# An antibody Fv against an OmpA-like domain

A valine on a β-strand marked the heart of this site on an OmpA-like domain-containing protein from Pseudomonadota. The starting antibody's CDR-H3 paired with that strand, backbone to backbone, and reached toward the neighbouring helices. Every structure and effect described here came from computational prediction, not measurement.

Target: MTPTGRTRIDNTLAELKSSGIRLRSISIVGHTDPIGSLEFNQRLSVARANSVRDYLVAQGVPANIIQTEGRGPSELKVTEADCRAQGKAKNRTALIACYEPNRRVDIRAAGEQGG

Starting Fv: VH: QVQLVQSGAEVKKPGSSVKVSCKASGGISRFYGIGWVRQAPGQGLEWVGSVLLSDGTANYARKFQGRVTITADKSSNIAYMELTSLRFEDTAVYYCARLPPVIEITIPYPPPGKIGVWGQGTTVTVSS VL: QSALTQPPSASGSPGQSVTISCTGTYNDVGYLDFVSWYQQHAGKVPKLMIFEGNQRASGVPDRFSGSKSGNTASLTVSGLQAEDEADYYCSSFDIILEGNVFGGGTKLTVL

Predicted complex (target, then binder):
């Protein structure tokens, strides 16, 4: 998991603790851009989601409230059509840069007030 | 301790609008949302809509779409519900409620690296 | 020390084929098809030859090919030419470290 990802998780966990919020369930979904094969991207998205899960467990989050999934490139934030409309698909380097929002792991969790 | 304190009673004419406030005294974490529920005389509870305190994202029950606006001012911990084009049927008690907390985190990733372009290199020599 | 293991040297005569191995683990070679191969002539910057396991970079002759079996990737240079004499590095992406790892390099000598 990236340094940016660790920082975001650490800051959020600290804020949850100071707010008295306990995590009840966590959904972790890995995503890729559409570059490369579907099989490659599916496996990469699963690896990304599992890496995030492992970090949360290492930070003390119970494994039994965490669900992970990889969705490869099936849920793009930015499509090739979007990139072409913005003039950002003129070459592979520009397209890779334009696809940045697609390369992500999304964590959605439900909390409850502790106490 | 959080207490939700609403603005006072209002009397309005048909066709006008009303804006009800809901202040979270004692503060409220950004992970919570504020929901709005109404109850007409002798009737059950009816969902109006909600707003997330983290980013101001609102949602509205279909019945109220186009007539209701729900907002939040996180700096003052106040949420607002404004209902326009009032009808006699809108006569009700309007409650605000703290919703369960929701957490969302997005973690960005670089493309998997392959290096097609290199710099010329910089020699660093370490000596005494 | 290198995360990926390559033989320190390899050699062949002109016209022959040479295969250079790159051995890692499931996490860096086995799981993804992401191994890249770089050629570096003495005093020059590295050049990308193969990416994503078996894809040739633009302008790379088809006598260069990549393959994988288990946790070992291979670069095969067929029809060996004098100009192929160089250092060859493999690299991949480690899914646990979330970063690139390199092999120690193989010096290919053309006899």
């Amino acid at each position: 998991m990236t340094p940016t990802g660790r920082t975001r998780i650490d800051n959020t966990l600290a804020e949850l603790k100071s707010s008295g919020i306990r995590l009840r369930s966590i959904s972790i979904v890995g995503h890729t851009d559409p570059i490369g094969s579907l099989e490659f991207n599916q496996r990469l998205s699963v690896a990304r989601a599992n890496s995030v899960r492992d970090y949360l467990v290492a930070q003390g989050v119970p494994a039994n409230i965490i669900q992970t999934e990889g969705r490869g490139p099936s849920e793009l934030k930015v499509t090739e059509a979007d990139c072409r409309a913005q003039g950002k698909a003129k070459n592979r380097t520009a397209l890779i840069a334009c696809y940045e929002p697609n390369r992500r792991v999304d964590i959605r969790a439900a909390g409850e007030q502790g106490g | 301790q959080v207490q939700l304190v609403q603005s006072g009673a209002e009397v309005k004419k048909p066709g006008s609008s009303v804006k009800v406030s809901c202040k979270a005294s004692g503060g409220i974490s950004r992970f919570y949302g504020i929901g709005w529920v109404r109850q007409a005389p002798g009737q059950g509870l009816e969902w109006v809509g909600s707003v997330l305190l983290s980013d101001g994202t609102a949602n509205y029950a279909r019945k109220f779409q186009g007539r209701v606006t729900i907002t939040a001012d996180k700096s003052s911990n106040i949420a607002y519900m404004e209902l326009t084009s009032l009808r006699f049927e809108d006569t009700a008690v309007y409650y605000c409620a703290r919703l369960p907390p929701v957490i969302e985190i997005t973690i960005p990733y670089p493309p998997p690296g392959k290096i097609g372009v290199w710099g010329q290199g910089t020699t660093v020599t370490v000596s005494s | 020390q290198s995360a990926l293991t390559q033989p320190p040297s390899a050699s062949g005569s002109p016209g022959q084929s040479v295969t250079i191995s790159c051995t890692g683990t499931y996490n860096d070679v086995g799981y993804l098809d992401f191994v890249s191969w770089y050629q570096q002539h003495a005093g020059k910057v590295p050049k990308l030859m193969i990416f994503e396991g078996n894809q040739r970079a633009s302008g790379v002759p088809d006598r260069f090919s990549g393959s994988k079996s288990g946790n070992t990737a291979s670069l095969t240079v067929s029809g060996l030419q004098a100009e192929d004499e160089a250092d060859y590095y493999c690299s991949s992406f480690d899914i646990i470290l979330e970063g690139n790892v390199f092999g120690g390099g193989t010096k290919l000598t053309v006899l």

H: and L: mark the antibody's heavy and light chains, each numbered sequentially; unprefixed residues are the target's. Each variant was built on the incumbent, the best design so far.

## H:p.Arg30Tyr + H:p.Pro101Lys + H:p.Ile107Thr

H:Arg30 formed a salt bridge with Glu15, H:Pro101 lay against Ile21, Gly111 and Glu112, and H:Ile107 nestled among Gly5, Ile9 and Val52. Predicted affinity decreased sharply. The variant could not be placed reliably, but losing a charge pair and putting a hydroxyl in a nonpolar pocket were plausible costs.

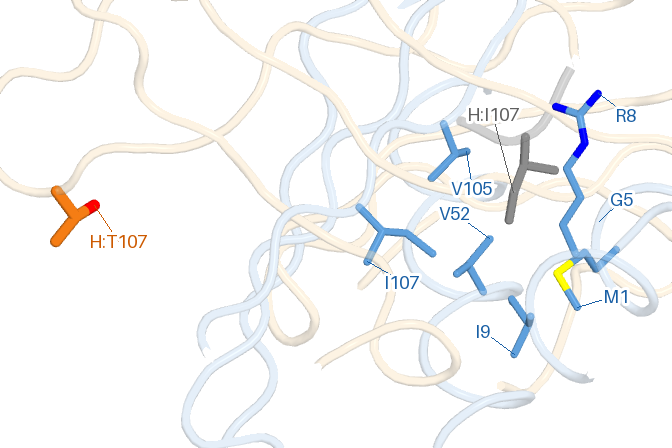
H:p.Ile107Thr overlaid on the earlier pose near Gly5, Ile9 and Val52, with the old side chain gray, the new orange and target residues blue. In every panel, a dashed line is a polar contact in that particular model; the discussion ignores those that don't recur across predictions.

## H:p.Ser29Thr + H:p.Pro100Met

H:Ser29 only grazed Ser19 and Ile21, as H:Pro100 did Gly111. Replacing them brought a large decrease in predicted affinity and left the binding mode uncertain. Such faint contacts explained little; perhaps the proline had shaped the base of CDR-H3.

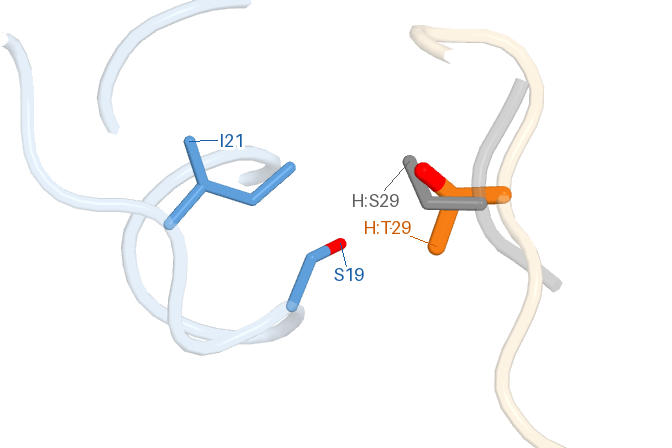
H:p.Ser29Thr beside Ser19 and Ile21.

## H:p.Tyr32Ser + H:p.Ile107Val + L:p.Ile96Ser

H:Tyr32 touched Ile21 and hydrogen-bonded to Gln113, H:Ile107 occupied the pocket by Ile9, and L:Ile96 brushed Met1. Predicted affinity decreased, and no dependable pose emerged. All three side chains shrank, so lost packing was a possible cause.

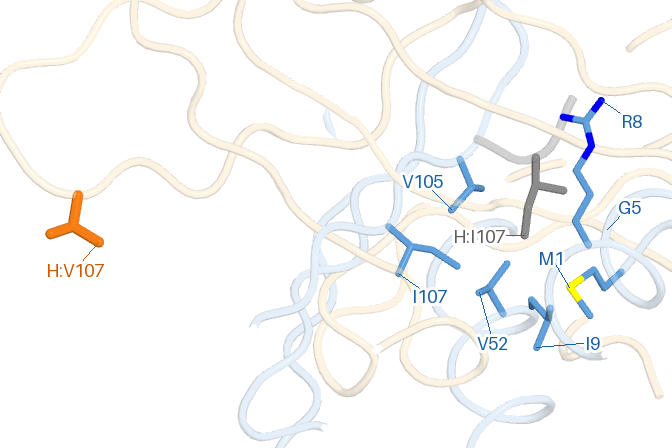
H:p.Ile107Val overlaid on the earlier pose near Gly5, Ile9 and Val52.

## H:p.Tyr32Asn + H:p.Leu52Lys + H:p.Lys114Arg

H:Tyr32 met Ile21 and Gln113, H:Leu52 in CDR-H2 had no lasting partner, and H:Lys114 sat near the like-charged Arg92. Predicted affinity increased, making this variant the incumbent. H:Asn32 kept the Gln113 hydrogen bond, while H:Pro101 gained Gln113 and H:Gln1 reached Gly115. H:Lys52 stayed unengaged and H:Arg114 still faced Arg92. The target's C-terminal tail may have settled closer, though no single replacement could be credited.

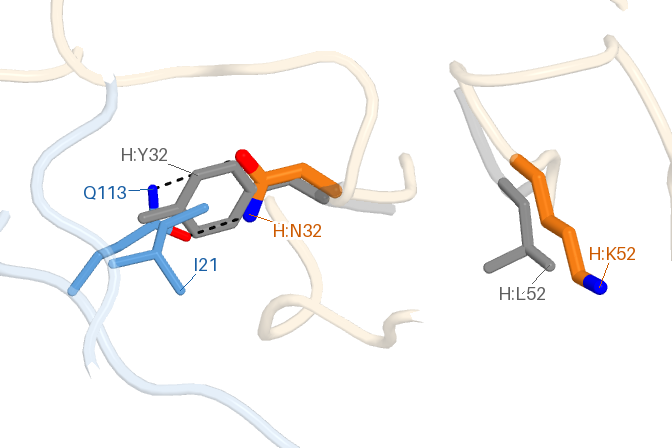
H:p.Tyr32Asn + H:p.Leu52Lys, shown with Ile21 and Gln113.

## H:p.Ile105Glu + H:p.Pro110Leu + L:p.Tyr26Arg

H:Ile105 rested against Ile9, Thr12 and Ile107, the H:Pro110 backbone hydrogen-bonded to Arg48, and L:Tyr26 skimmed Arg43. The decrease in predicted affinity was steep. Without a trustworthy pose the cause remained conjecture, but burying a carboxylate among isoleucines is usually expensive.

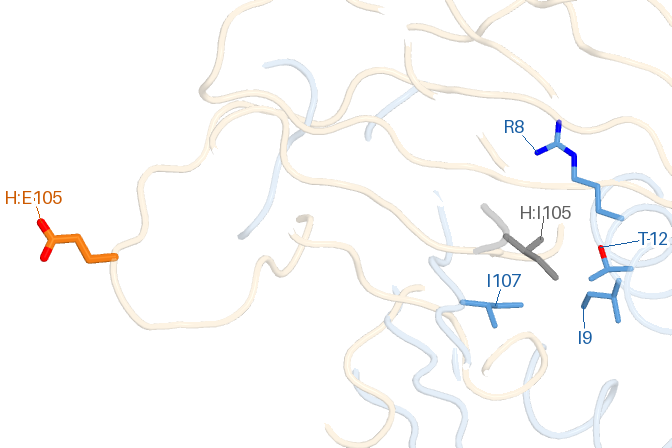
H:p.Ile105Glu overlaid on the earlier pose near Ile9, Thr12 and Ile107.

## H:p.Pro101Gln + H:p.Tyr109Gln

H:Pro101 contacted Ile21 and Gly111 through Gln113; H:Tyr109 lay among Thr2, Arg48 and Arg103 through Val105. Predicted affinity decreased greatly. Both glutamines kept the backbone pairing, and H:Gln101 added hydrogen bonds to the tail. However, H:Asn32 lost Gln113, and H:Gln109 lacked the Thr2 contact and a bond to Arg103. New polar bonds apparently could not compensate for the missing rings.

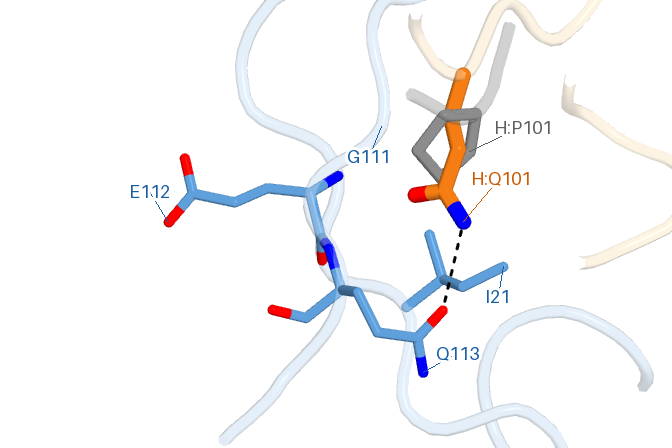
H:p.Pro101Gln with Ile21, Gly111, Glu112 and Gln113.

## H:p.Asn32Leu + L:p.Glu52Asn

H:Asn32 hydrogen-bonded to Gln113, whereas L:Glu52 in CDR-L2 had no stable contact. This pair decreased predicted affinity. H:Leu32 disengaged, the tail slipped from H:Gln1 and partly from H:Pro101, and L:Asn52 merely brushed Phe40. Leucine's inability to hydrogen-bond through its side chain may have loosened the tail.

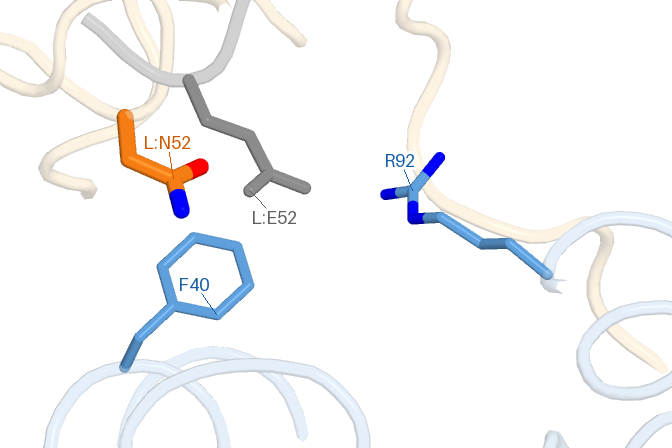
L:p.Glu52Asn near Phe40 and Arg92.

## H:p.Ser29Arg + H:p.Pro101Met + H:p.Arg114Leu

H:Ser29 skirted Ser19 and Ile21, H:Pro101 held Ile21 and the tail, and H:Arg114 faced Arg92. A large decrease in predicted affinity followed, despite removal of that like-charge pair. H:Arg29 engaged Gln113, which H:Asn32 and H:Met101 no longer reached, and H:Arg30 lost its packing against Glu15. The rearrangement around Gln113 possibly outweighed any electrostatic relief.

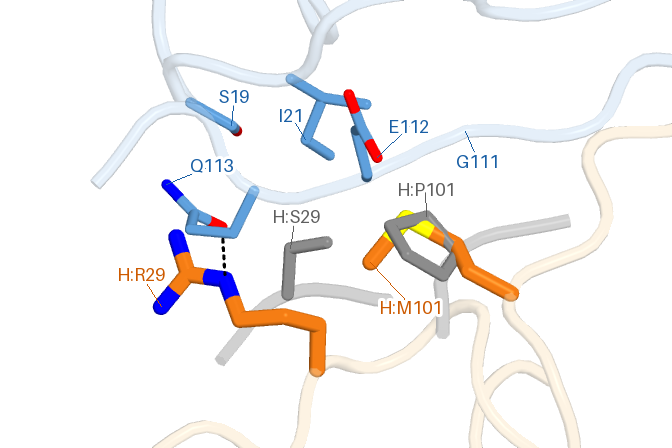
H:p.Pro101Met + H:p.Ser29Arg with Ser19, Ile21, Gly111 and Gln113.

## L:p.Gly30Pro + L:p.Ile96Thr

Neither L:Gly30 in CDR-L1 nor L:Ile96 in CDR-L3 consistently touched the target. Predicted affinity increased, and both replacements were carried forward. The new residues also stayed clear, but L:Tyr31 gained Phe40 and L:Asp33 reached Gly36 and Ser37. Meanwhile H:Pro112 eased off Phe40 and H:Arg114 left Arg92. The effect seemed indirect, perhaps through a stiffer CDR-L1, although the replacements were never separated.

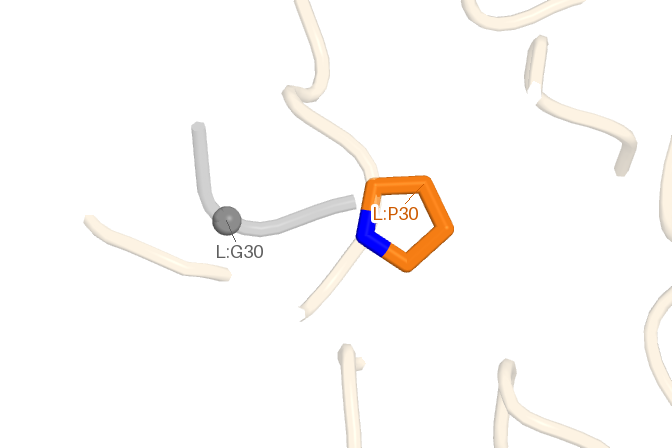
L:p.Gly30Pro, with the old binder overlaid on the new pose and no target residue close enough to draw.

## H:p.Ile103Leu + H:p.Tyr109His

H:Ile103 fitted against Leu16, Leu23 and Ala109, and H:Tyr109 against Arg48 and Arg103 through Val105. Here predicted affinity decreased markedly. H:Leu103 traded both leucines for Thr12, and H:His109 stopped packing against Arg103 and Arg104. Backbone pairing survived, suggesting that side-chain shape made the difference.

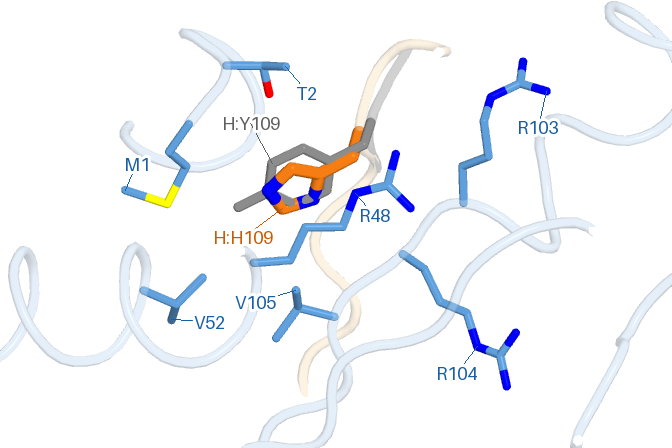
H:p.Tyr109His among Arg48, Arg103, Arg104 and Val105.

## H:p.Pro111Gln + L:p.Glu98Gln

H:Pro111 touched Ile96 and Arg103, while L:Glu98 hydrogen-bonded to Ser51 and the Met1 backbone. With an increase in predicted affinity, this variant became the incumbent. H:Gln111 retained only Ile96, and L:Gln98 settled against Ala47, bonding to its backbone. An amide can donate a hydrogen bond to a carbonyl where a carboxylate cannot, which may have helped, though either replacement could have been responsible.

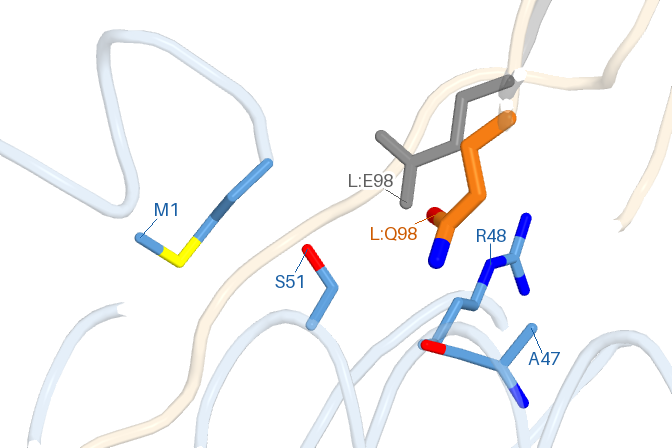
L:p.Glu98Gln with Met1, Ala47, Arg48 and Ser51.

## H:p.Pro110Phe + L:p.Phe51Leu

H:Pro110 lightly touched Thr2, Arg48 and Arg103, and the framework residue L:Phe51 leaned on Arg92. Predicted affinity decreased substantially. H:Phe110 engaged Thr2 and Arg48, but L:Leu51 lost Arg92, H:Ile107 lost Val52, and H:Tyr109 loosened. A distorted CDR-H3 or a lost cation–aromatic contact could have been to blame.

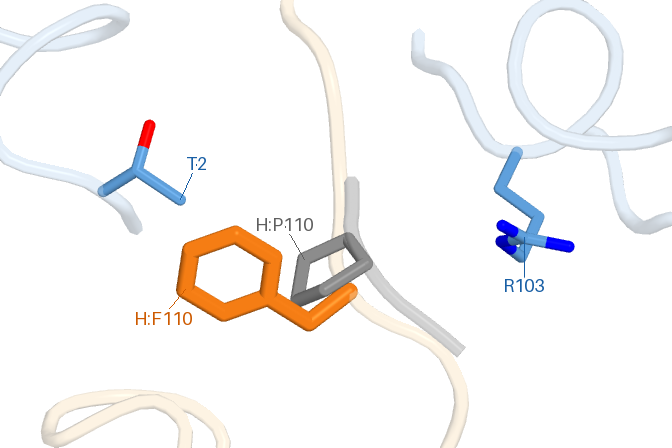
H:p.Pro110Phe beside Thr2 and Arg103.

## H:p.Gly27Ser + H:p.Tyr109Trp + H:p.Pro112Thr

H:Gly27 grazed Gln113, H:Tyr109 filled its arginine-lined site, and H:Pro112 skimmed Phe40, Leu44 and Arg48. The result was a decrease in predicted affinity. H:Ser27 bonded to the Gly114 backbone and H:Thr112 met Leu44. H:Trp109 exchanged Thr2 and Arg104 for Met1, Ser51 and Val52, while H:Ile107 lost Val52, so the larger ring may have crowded its neighbour.

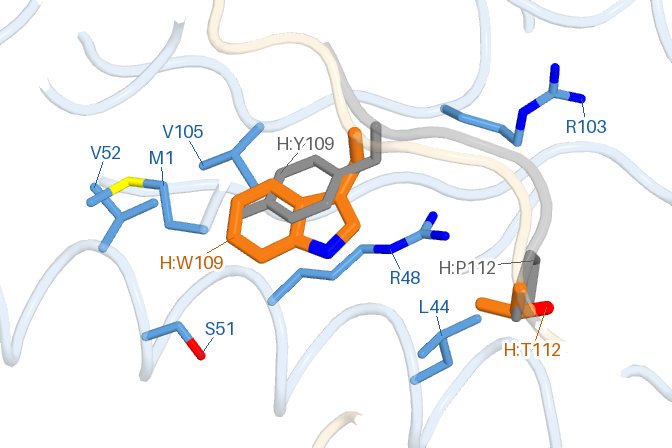
H:p.Tyr109Trp + H:p.Pro112Thr with Leu44, Arg48, Val52 and Arg103.

## H:p.Ser29Arg + L:p.Phe34Ile

H:Ser29 bordered Ser19 and Ile21, and L:Phe34 covered Ile35, Gly36 and Phe40. Predicted affinity showed a large decrease. H:Arg29 engaged Ser19 and Ile21, but L:Ile34 kept only Phe40 and L:Asp33 stopped packing against Gly36. Isoleucine probably could not span the surface the ring had covered.

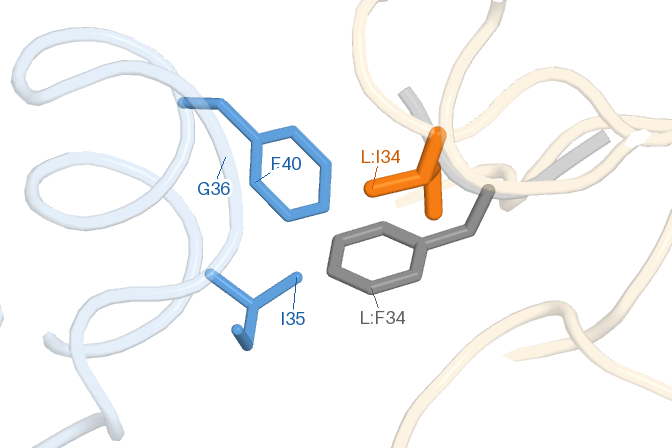
L:p.Phe34Ile with Ile35, Gly36 and Phe40.

## H:p.Phe31Leu + H:p.Glu104Lys

H:Phe31 sat across Thr12, Glu15, Leu16 and Ile21, and H:Glu104 formed a salt bridge with Arg108. Together the replacements decreased predicted affinity. H:Leu31 reached only Glu15, H:Lys104 put positive charge beside Arg108, and H:Pro101 lost its backbone bond to Gly111. Reduced packing and repulsion were both likely contributors.

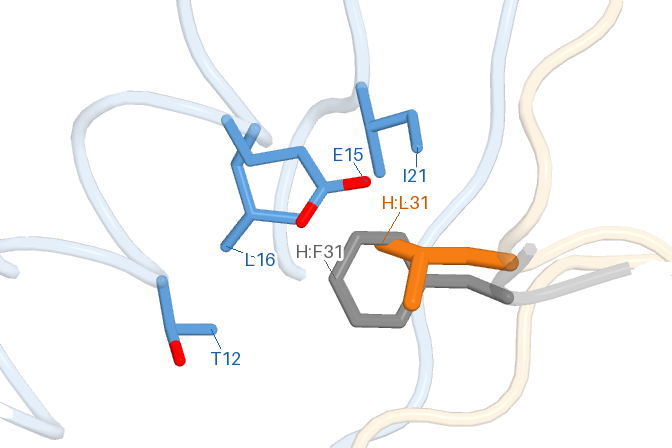
H:p.Phe31Leu with Thr12, Glu15, Leu16 and Ile21.

## H:p.Ile103Glu + L:p.Phe34Tyr

H:Ile103 contacted Leu16, Leu23 and Ala109, while L:Phe34 lay over Ile35, Gly36 and Phe40. Predicted affinity decreased steeply. L:Tyr34 preserved its packing and bonded to the Ile35 backbone, but H:Glu103 abandoned the leucines for Thr12. Charge at that hydrophobic patch seemed the likelier problem.

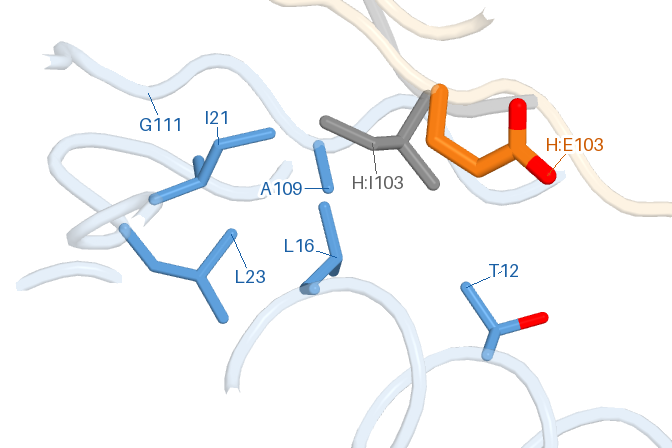
H:p.Ile103Glu near Thr12, Leu16, Leu23 and Ala109.

## L:p.Phe34Tyr + L:p.Gln98Glu

L:Phe34 rested on Ile35, Gly36 and Phe40, and L:Gln98 held Ala47. Predicted affinity decreased relative to the incumbent. L:Tyr34 bonded to Ile35 but lost Gly36, and the restored L:Glu98 left Ala47 for Ser51. This fitted a preference for the amide, although the tyrosine might also have carried a cost.

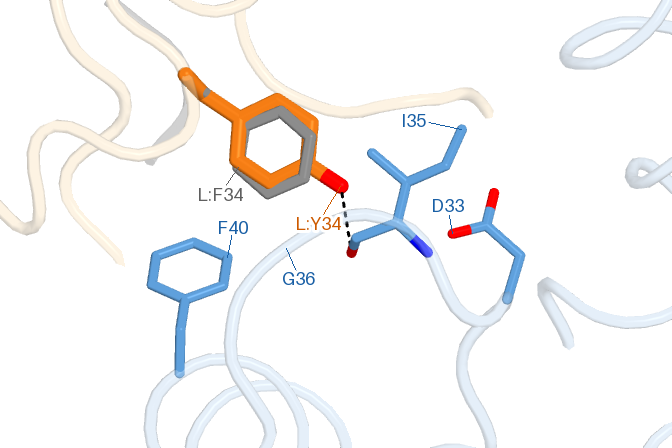
L:p.Phe34Tyr with Asp33, Ile35, Gly36 and Phe40.

## The resulting design

The best design combined H:p.Tyr32Asn + H:p.Leu52Lys + H:p.Pro111Gln + H:p.Lys114Arg + L:p.Gly30Pro + L:p.Ile96Thr + L:p.Glu98Gln. Its interface was confidently modelled, and its predicted affinity had increased greatly over the start.

Final Fv: VH: QVQLVQSGAEVKKPGSSVKVSCKASGGISRFNGIGWVRQAPGQGLEWVGSVKLSDGTANYARKFQGRVTITADKSSNIAYMELTSLRFEDTAVYYCARLPPVIEITIPYPQPGRIGVWGQGTTVTVSS VL: QSALTQPPSASGSPGQSVTISCTGTYNDVPYLDFVSWYQQHAGKVPKLMIFEGNQRASGVPDRFSGSKSGNTASLTVSGLQAEDEADYYCSSFDITLQGNVFGGGTKLTVL

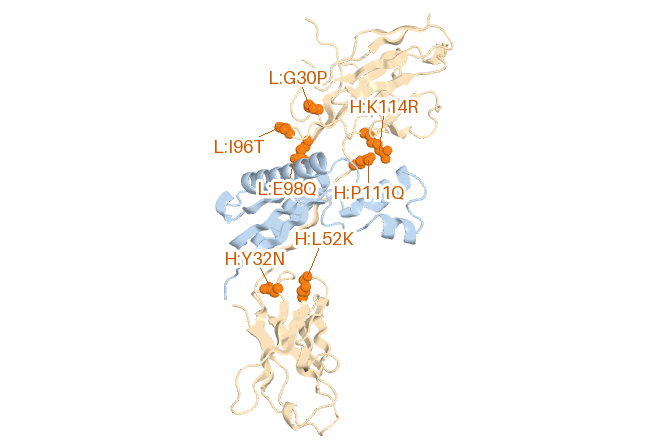
The final complex, with the target pale blue, the binder pale orange and side chains differing from the start as orange spheres.

## What this target wanted

The predictions favoured a CDR-H3 paired with the target's backbone from Arg103 to Gly111. Along it they preferred branched hydrophobes at H:Ile103, H:Ile105 and H:Ile107, an acid at H:Glu104 opposite Arg108, a tyrosine-sized ring at H:Tyr109, and the prolines H:Pro100, H:Pro101 and H:Pro110.

Around that core, they favoured aromatic cover from H:Phe31 near Leu16, L:Phe34 near Phe40 and L:Phe51 near Arg92, with amides at H:Asn32 for Gln113 and L:Gln98 for Ala47.

They disfavoured polar or charged groups in the hydrophobic pockets, positive charge facing Arg108, resized rings, and peripheral contacts gained at the core's expense. Because replacements always came in groups, each positional preference remained an inference.